Antibody Fv variants against ribosome-binding factor A

The target was ribosome-binding factor A from a Planctomycetota bacterium: MGERNNRRPDRKTLQLCKQVQHALTFALPETGSDSLLDAYIDEVQPAPDASRLLVSVRTQGDPLEVMQALHANTSRLRSAVAEAITRRKAPELAFQVL

The starting Fv, numbered sequentially along each chain (H: heavy, L: light, target residues unprefixed), was: VH: QVQLQESGPGLVKPSETLSLTCTVSGFSVKEYRLHWVRQAPGKGLEWLGVILGGGSTNYNTPFTSRLTISVDTSKNQFSLKLSSVTAADTAVYYCARLRKSYFDHWGQGTLVTVSS VL: EIVLTQSPDFQSVTPKEKVTITCRASQSVKKRLHWYQQKPDQSPKLLIKHASTLESGIPSRFSGSGSGTDFTLTINSLEAEDAATYYCQQILGYIATFGQGTKLEIK

Structure prediction before any mutation:
């Protein structure tokens, strides 16, 4: 069995999640969507690793409208992540609204 | 009922650190974007900075080297520290809650005087 | 940084007159421009949000218009209690700016 910690994120993956949370936090209000203005990034987690991250979003508004706005802006949000991180490939982003 | 209230010393000596706390009720500090704004006597409103639910901050450019905004979620408070103050930092300091893109609730404000 | 420039800085007005205050943004803020009233020794009070939406409890003599870079606050028939300083505000990328303020006094 390999010694890679496949069930636990390593330090680089956790740092990536923090960088992604920061980038998305500042990108949400710039999407032009009014639904995303009351949304905030609660947590970013590996799902299951650095190639794909789960972004947990909370809102004071309508969760369905927020989810629709996130999907409509996924390309812009991934671009903001790509600009903020040093990796060649930005992770895929999956969203959930809590 | 949503309320914000500033507290802290009203008098600070030059070169020292100004320290204020905003106590909030009716909502959690984790849920909103929380701001500090100040107003020198007879002058306009000057935005200082924001703290977000995840702890990220953004500061007005002239203050980036002197300003720290922090949150204490267990006390439902957020705080301002401004180091190396001068008489130019004499102002009424407000905390405010951002809803969407506007400030829907403000504290009453607290005057801080910087004087020898 | 988005600079908001208000005009005029000061205006002395007669009751019942119409008052117009302008706010110009250095770049487009779409409709995300908001107006506040501040009376002496009080905190600012939200009047108008999103350029033209009147906040609950604000008298109908207040109105707002504009989009992009040019915005107007109108007081249609000034009352004595409207003597105050008025500020416009925007926020982009969690960086907020205020106009320099417009002080209205009653003659």
């Amino acid at each position: 069995m390999g010694e890679r910690n496949n069930r636990r994120p390593d330090r680089k993956t956790l740092q990536l999640c923090k960088q992604v949370q920061h980038a998305l936090t500042f990108a949400l209000p710039e999407t032009g969507s009014d639904s995303l203005l009351d949304a905030y990034i609660d947590e970013v987690q590996p799902a299951p690793d650095a190639s794909r991250l789960l972004v947990s979003v909370r809102t004071q508004g309508d969760p369905l409208e927020v989810m629709q706005a996130l999907h409509a802006n996924t390309s812009r949000l991934r671009s903001a992540v790509a600009e903020a991180i040093t990796r060649r490939k930005a992770p895929e982003l999956a969203f959930q609204v809590l | 009922q949503v309320q914000l209230q500033e507290s802290g010393p009203g008098l600070v000596k030059p070169s020292e650190t100004l320290s204020l706390t905003c106590t909030v009720s009716g909502f959690s500090v984790k849920e909103y974007r929380l701001h500090w704004v100040r107003q020198a006597p007879g002058k306009g409103l000057e935005w200082l900075g924001v703290i977000l639910g995840g702890g990220s901050t953004n500061y007005n450019t002239p203050f980036t080297s002197r300003l720290t905004i922090s949150v204490d979620t267990s006390k439902n408070q957020f705080s301002l520290k401004l180091s190396s103050v001068t008489a130019a930092d004499t102002a009424v300091y407000y905390c405010a809650r951002l809803r969407k893109s506007y400030f829907d609730h403000w504290g009453q404000g607290t005057l801080v005087t910087v004087s020898s | 940084e988005i600079v908001l420039t208000q005009s005029p800085d000061f205006q002395s007005v007669t009751p019942k007159e119409k008052v117009t205050i302008t706010c110009r943004a250095s770049q487009s803020v779409k409709k995300r421009l908001h107006w506040y009233q501040q009376k002496p020794d009080q905190s600012p009070k939200l009047l108008i949000k999103h350029a033209s939406t009147l906040e609950s409890g604000i008298p109908s003599r207040f109105s707002g218009s504009g989009s992009g870079t040019d915005f107007t606050l109108t007081i249609n028939s000034l009352e004595a209690e409207d003597a105050a300083t008025y500020y416009c505000q925007q926020i982009l990328g969690y960086i907020a700016t205020f106009g320099q303020g417009t002080k209205l006094e009653i003659k």

All structures and effects on binding described here came from computational prediction, and none was measured in a laboratory.

1. The first mutant, H:Y32H, changed a CDR-H1 tyrosine that lay against target Q60. Relative to the starting design, which served as the initial reference, it was predicted to bind about the same and was not kept. The histidine only grazed Q60, while L:R32 lost a hydrogen bond to the P29 backbone and L:Y94 lost contact with T25. A smaller aromatic ring was apparently adequate here.

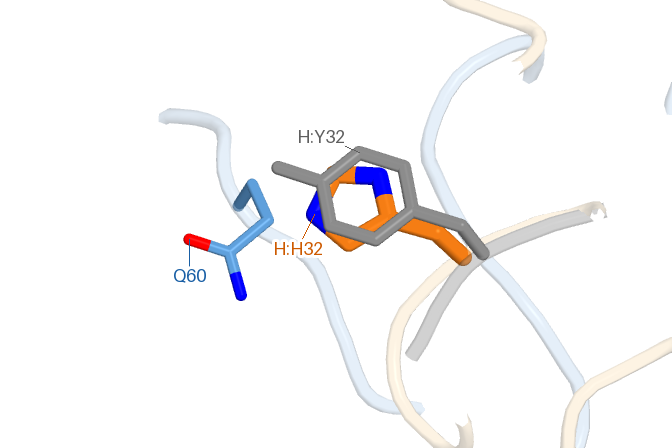
H:Y32H beside target Q60, with the old side chain in gray, the new one in orange and the target in blue. In every panel, a dashed line is a polar contact in that particular model; the text counts only contacts that most of the models share.

2. H:R33K replaced the neighboring arginine, which hydrogen-bonded to the L37 backbone and formed a salt bridge with D38. The replacement enhanced predicted affinity, and this mutant became the reference. The lysine gave up the salt bridge but bonded to the backbone of both L37 and A39, and H:Y32 gained a hydrogen bond to Q60. A compact ammonium group may have fitted among the backbone carbonyls better than the broad guanidinium did.

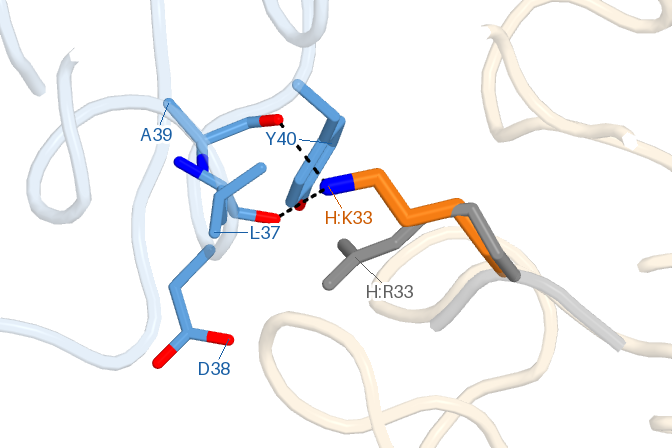
H:R33K with target L37, D38, A39 and Y40.

3. L:Y94I altered a CDR-L3 tyrosine that rested on the helical residues T25, F26 and P29. For this mutant, computed binding was lower, and the tyrosine stayed. Isoleucine reached only T25. Although the H:K30 backbone gained a hydrogen bond to Y40, H:L52 came off F26, and the hydrogen bonds from H:Y32 to Q60 and from L:R32 to G32 disappeared. The shorter, branched side chain probably could not cover the helix as the ring had.

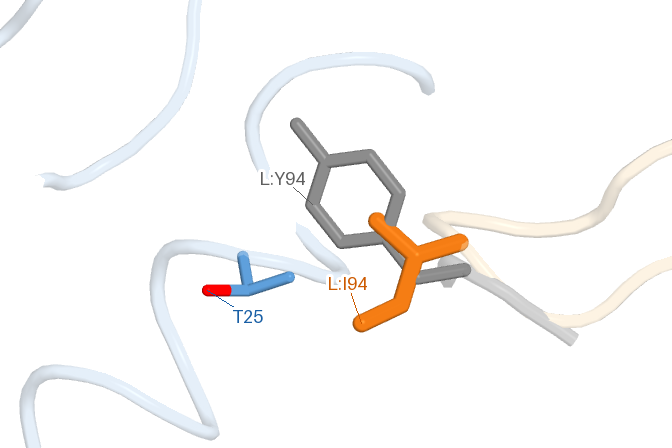
L:Y94I near target T25, with the earlier binder superimposed on the mutant's pose.

4. L:R32S replaced a CDR-L1 arginine that made a salt bridge with D34, hydrogen-bonded to the G32 backbone and leaned on L37. With this change, the Fv was expected to grip the target more loosely than the reference, which was retained. Serine made no lasting contact with the target, presumably lacking both the reach and the charge to engage this acidic site.

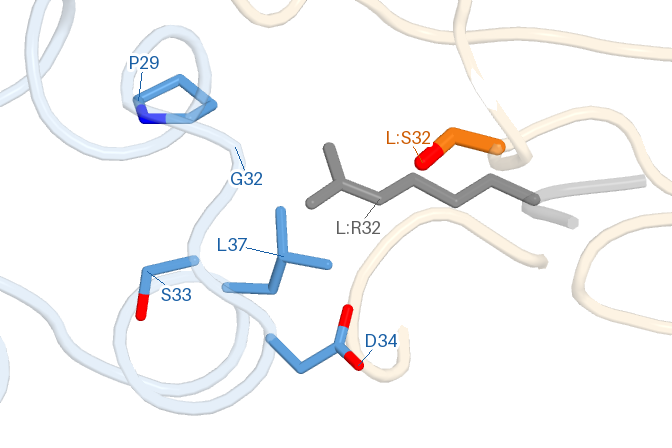
L:R32S with target P29, G32, S33, D34 and L37.

5. H:Y32V returned to the CDR-H1 tyrosine, which by now both touched Q60 and hydrogen-bonded to it. Relative to the reference, the mutant was predicted to bind far worse and was dropped. The complex could not be modelled with confidence, so there were no contacts to explain the loss. Since histidine had been tolerated with hardly any contact to Q60, a flat ring may have mattered more than that particular interaction, perhaps by supporting the loop.

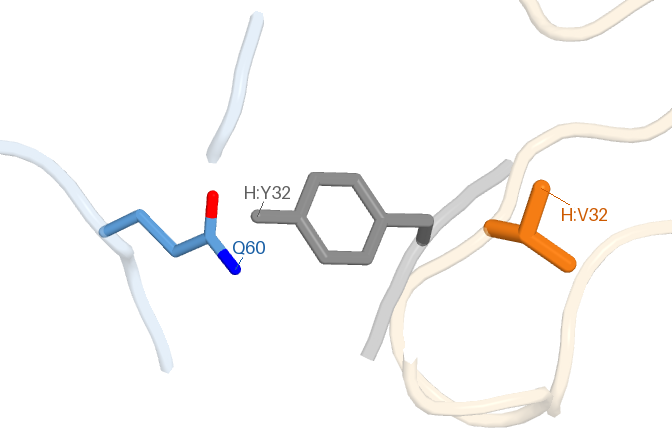
H:Y32V and target Q60.

6. L:R32G removed the side chain that engaged G32, D34 and L37. The replacement reduced modelled affinity and was not carried forward. Glycine had no stable contact with the target, and although H:K100 now met D34 and formed a salt bridge with it, this did not make up the difference. Together with the serine result, that suggested the arginine offered more than a countercharge, probably through its hold on G32 and L37.

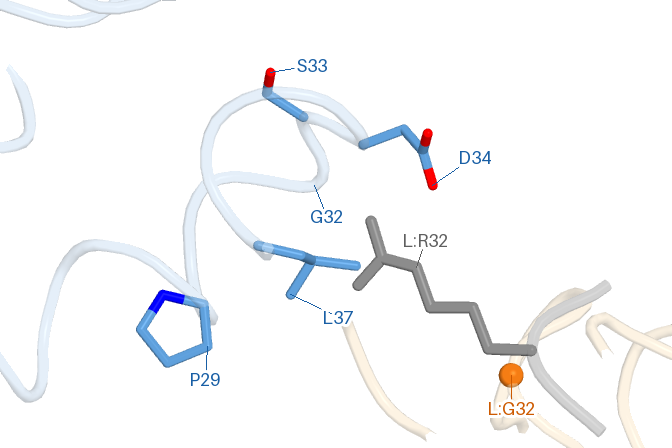
L:R32G with target P29, G32, S33, D34 and L37.

7. L:K30S shortened a CDR-L1 lysine that just brushed target G32. Predicted target engagement was comparable to that of the reference, which remained in place. The serine made no persistent contact, so the lysine's glancing touch had probably contributed little.

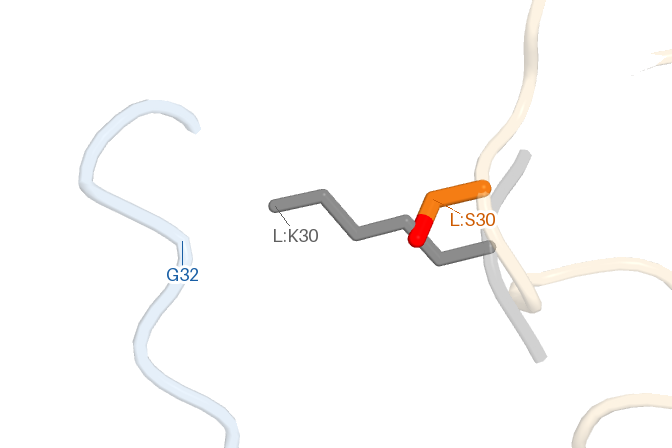
L:K30S and target G32.

8. H:G53P put proline in place of a CDR-H2 glycine that had no regular contact with the target. For this mutant, predicted binding was much higher, and it became the reference. The proline ring settled against Y40, and the H:E31 backbone gained a hydrogen bond to Q60. Proline offers a nonpolar surface well suited to an aromatic ring and also restricts the backbone, so both added packing and a stiffer loop could have contributed.

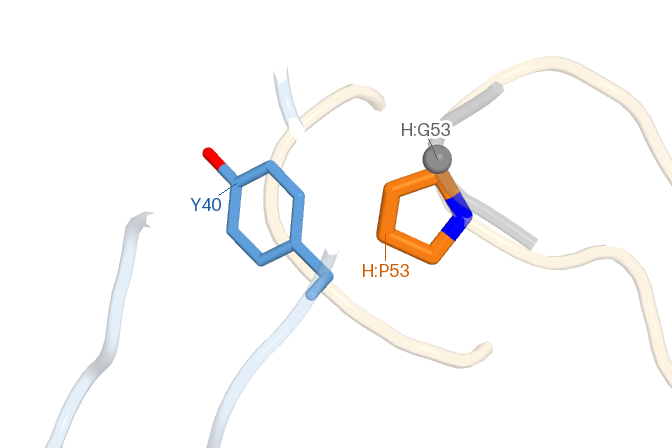
H:G53P and target Y40.

9. H:R99F changed a CDR-H3 arginine that lay against D38 and Q60 and formed a salt bridge with D38. Once it was made, the Fv was expected to hold the target far more loosely, and the arginine was retained. Phenylalanine touched only Q60. H:K100 gained contacts with Q60 and L:Y94 bonded to the T25 backbone, but H:E31 lost its hold on Y40 and Q60, and H:L52 left F26. Losing the charge partner of D38 was the likeliest cause, though the wider rearrangement may have added to it.

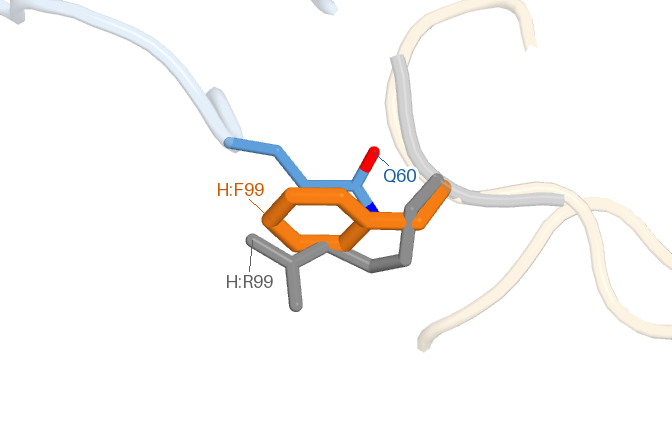
H:R99F near target Q60, with the earlier binder superimposed on the mutant's pose.

10. H:R99N exchanged the same arginine, the partner of D38, for a small neutral amide. Against the reference, this mutant was predicted to bind far worse and was set aside. Asparagine scarcely reached D38, and H:E31 came off Y40, although L:Y94 gained packing and a hydrogen bond at T25. Polarity alone seemed no substitute for a long, positively charged side chain.

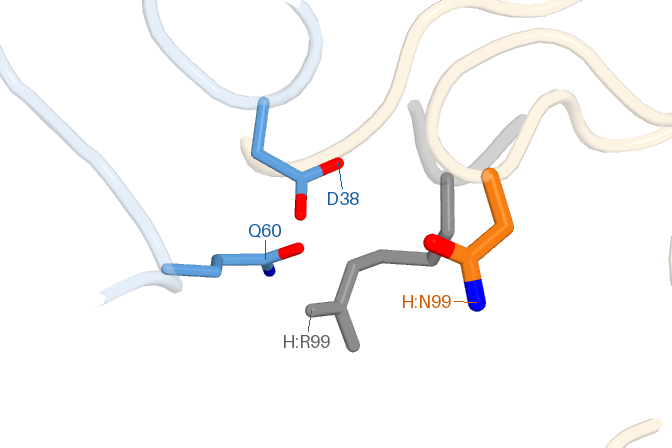
H:R99N with target D38 and Q60.

11. H:E31I replaced a CDR-H1 glutamate that rested on Y40 and hydrogen-bonded through its backbone to Q60. The replacement lowered computed affinity, so the glutamate stayed. Isoleucine preserved those interactions and added packing against Q60, while H:N58 took over from H:S56 on F26 and L:Y94 touched T25. These contacts did not explain the loss. One possibility was that a partly exposed position suited a charged side chain better than a hydrophobic one.

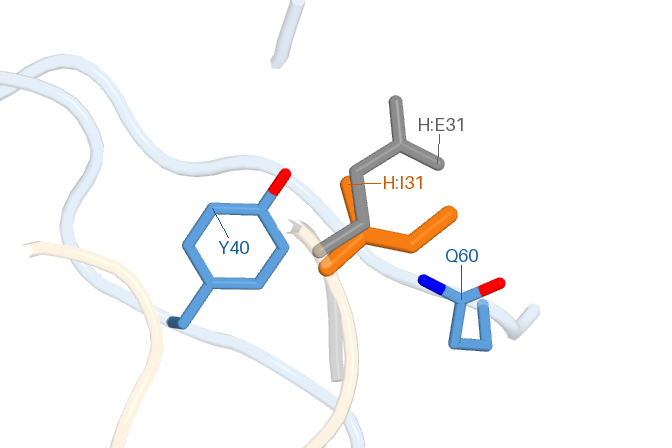
H:E31I with target Y40 and Q60.

12. H:S56Y enlarged a CDR-H2 serine whose only partner was F26. Modelled engagement of the target improved, and the mutant became the reference. The tyrosine lay along the helix against Q21, H22, T25 and F26. Its ring probably helped by spanning adjacent helical turns and burying surface that serine could not reach.

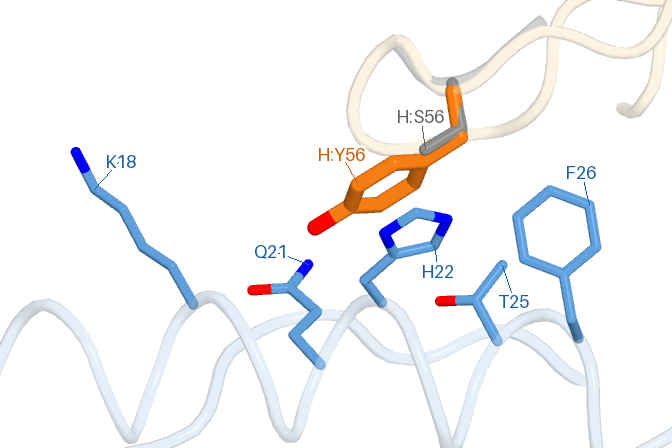
H:S56Y with target K18, Q21, H22, T25 and F26.

13. H:Y56Q then replaced that tyrosine, which covered Q21, H22, T25 and F26. For this mutant, predicted binding was lower, and the tyrosine was kept. Glutamine hydrogen-bonded to H22 and still touched H22 and F26, but it left Q21 and T25 uncovered, and H:E31 lost contact with Y40. With serine and glutamine both behind tyrosine, broad aromatic packing appeared to be worth more here than an added hydrogen bond.

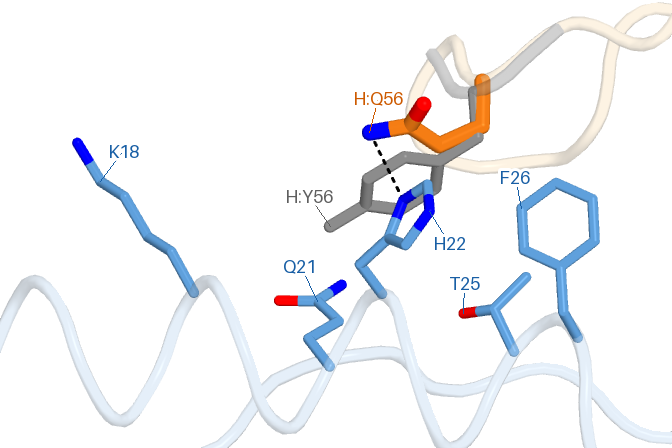
H:Y56Q with target K18, Q21, H22, T25 and F26.

14. H:R99Y put tyrosine in place of the CDR-H3 arginine that sat against D38 and paired with its charge. The resulting Fv was expected to grip far more loosely than the reference and was not kept. Like phenylalanine, tyrosine touched only Q60. L:Y94 gained a hydrogen bond to the T25 backbone, but H:E31 lost Y40, H:K33 lost its bond to A39, and H:K100 lost L37. The hydroxyl apparently could not stand in for the charge, as every neutral residue tried here had fared badly.

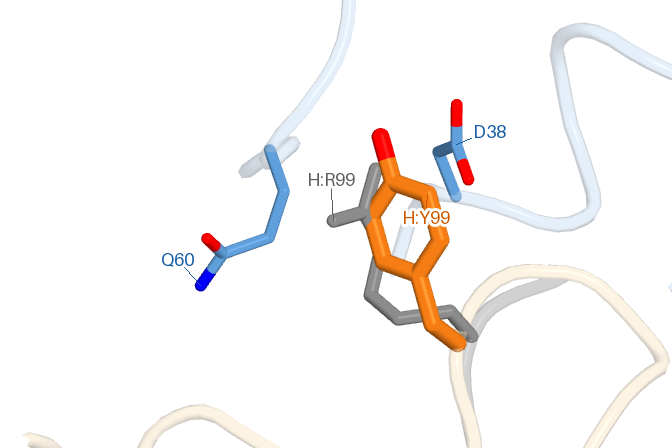
H:R99Y with target D38 and Q60.

15. L:K30N placed an amide where the CDR-L1 lysine skimmed G32. Relative to the reference, it was predicted to bind about the same, and the lysine stayed. Asparagine, like serine, found no steady partner on the target, consistent with a tolerant position at the rim of the interface.

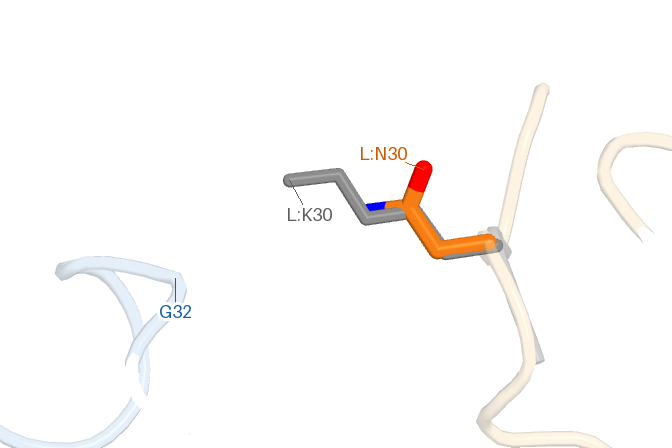
L:K30N and target G32.

The best design overall carried H:R33K+H:G53P+H:S56Y. Its interface was modelled with confidence, and it was predicted to bind far better than the starting Fv.

Its sequence was: VH: QVQLQESGPGLVKPSETLSLTCTVSGFSVKEYKLHWVRQAPGKGLEWLGVILPGGYTNYNTPFTSRLTISVDTSKNQFSLKLSSVTAADTAVYYCARLRKSYFDHWGQGTLVTVSS VL: EIVLTQSPDFQSVTPKEKVTITCRASQSVKKRLHWYQQKPDQSPKLLIKHASTLESGIPSRFSGSGSGTDFTLTINSLEAEDAATYYCQQILGYIATFGQGTKLEIK

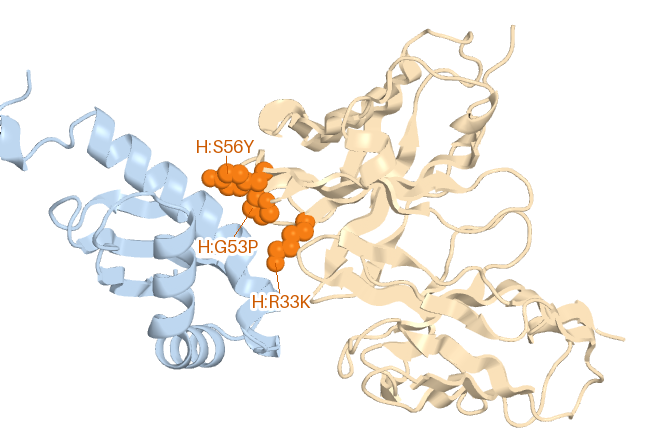
The whole final complex, with the target in pale blue, the binder in pale orange and the side chains that differ from the start as orange spheres.

Taken together, the predictions favored long, positively charged side chains facing the target's acidic stretch around D34 and D38. Arginine was preferred at H:99, opposite D38, and at L:32, opposite D34, while lysine did better than arginine at H:33, against the backbone of L37 and A39. H:K100 also held L37 and D38, though it was never varied. Around these charges they favored rings: tyrosines at H:56 and L:94 on the helical surface around F26, proline at H:53 against Y40, and tyrosine or histidine at H:32 near Q60.

The changes most to be avoided, judging by predicted binding, were neutral residues at H:99 and valine at H:32. Smaller but clear penalties came with serine or glycine at L:32, isoleucine at H:31 or L:94, and glutamine at H:56, whereas L:30 accepted either serine or asparagine at no apparent cost.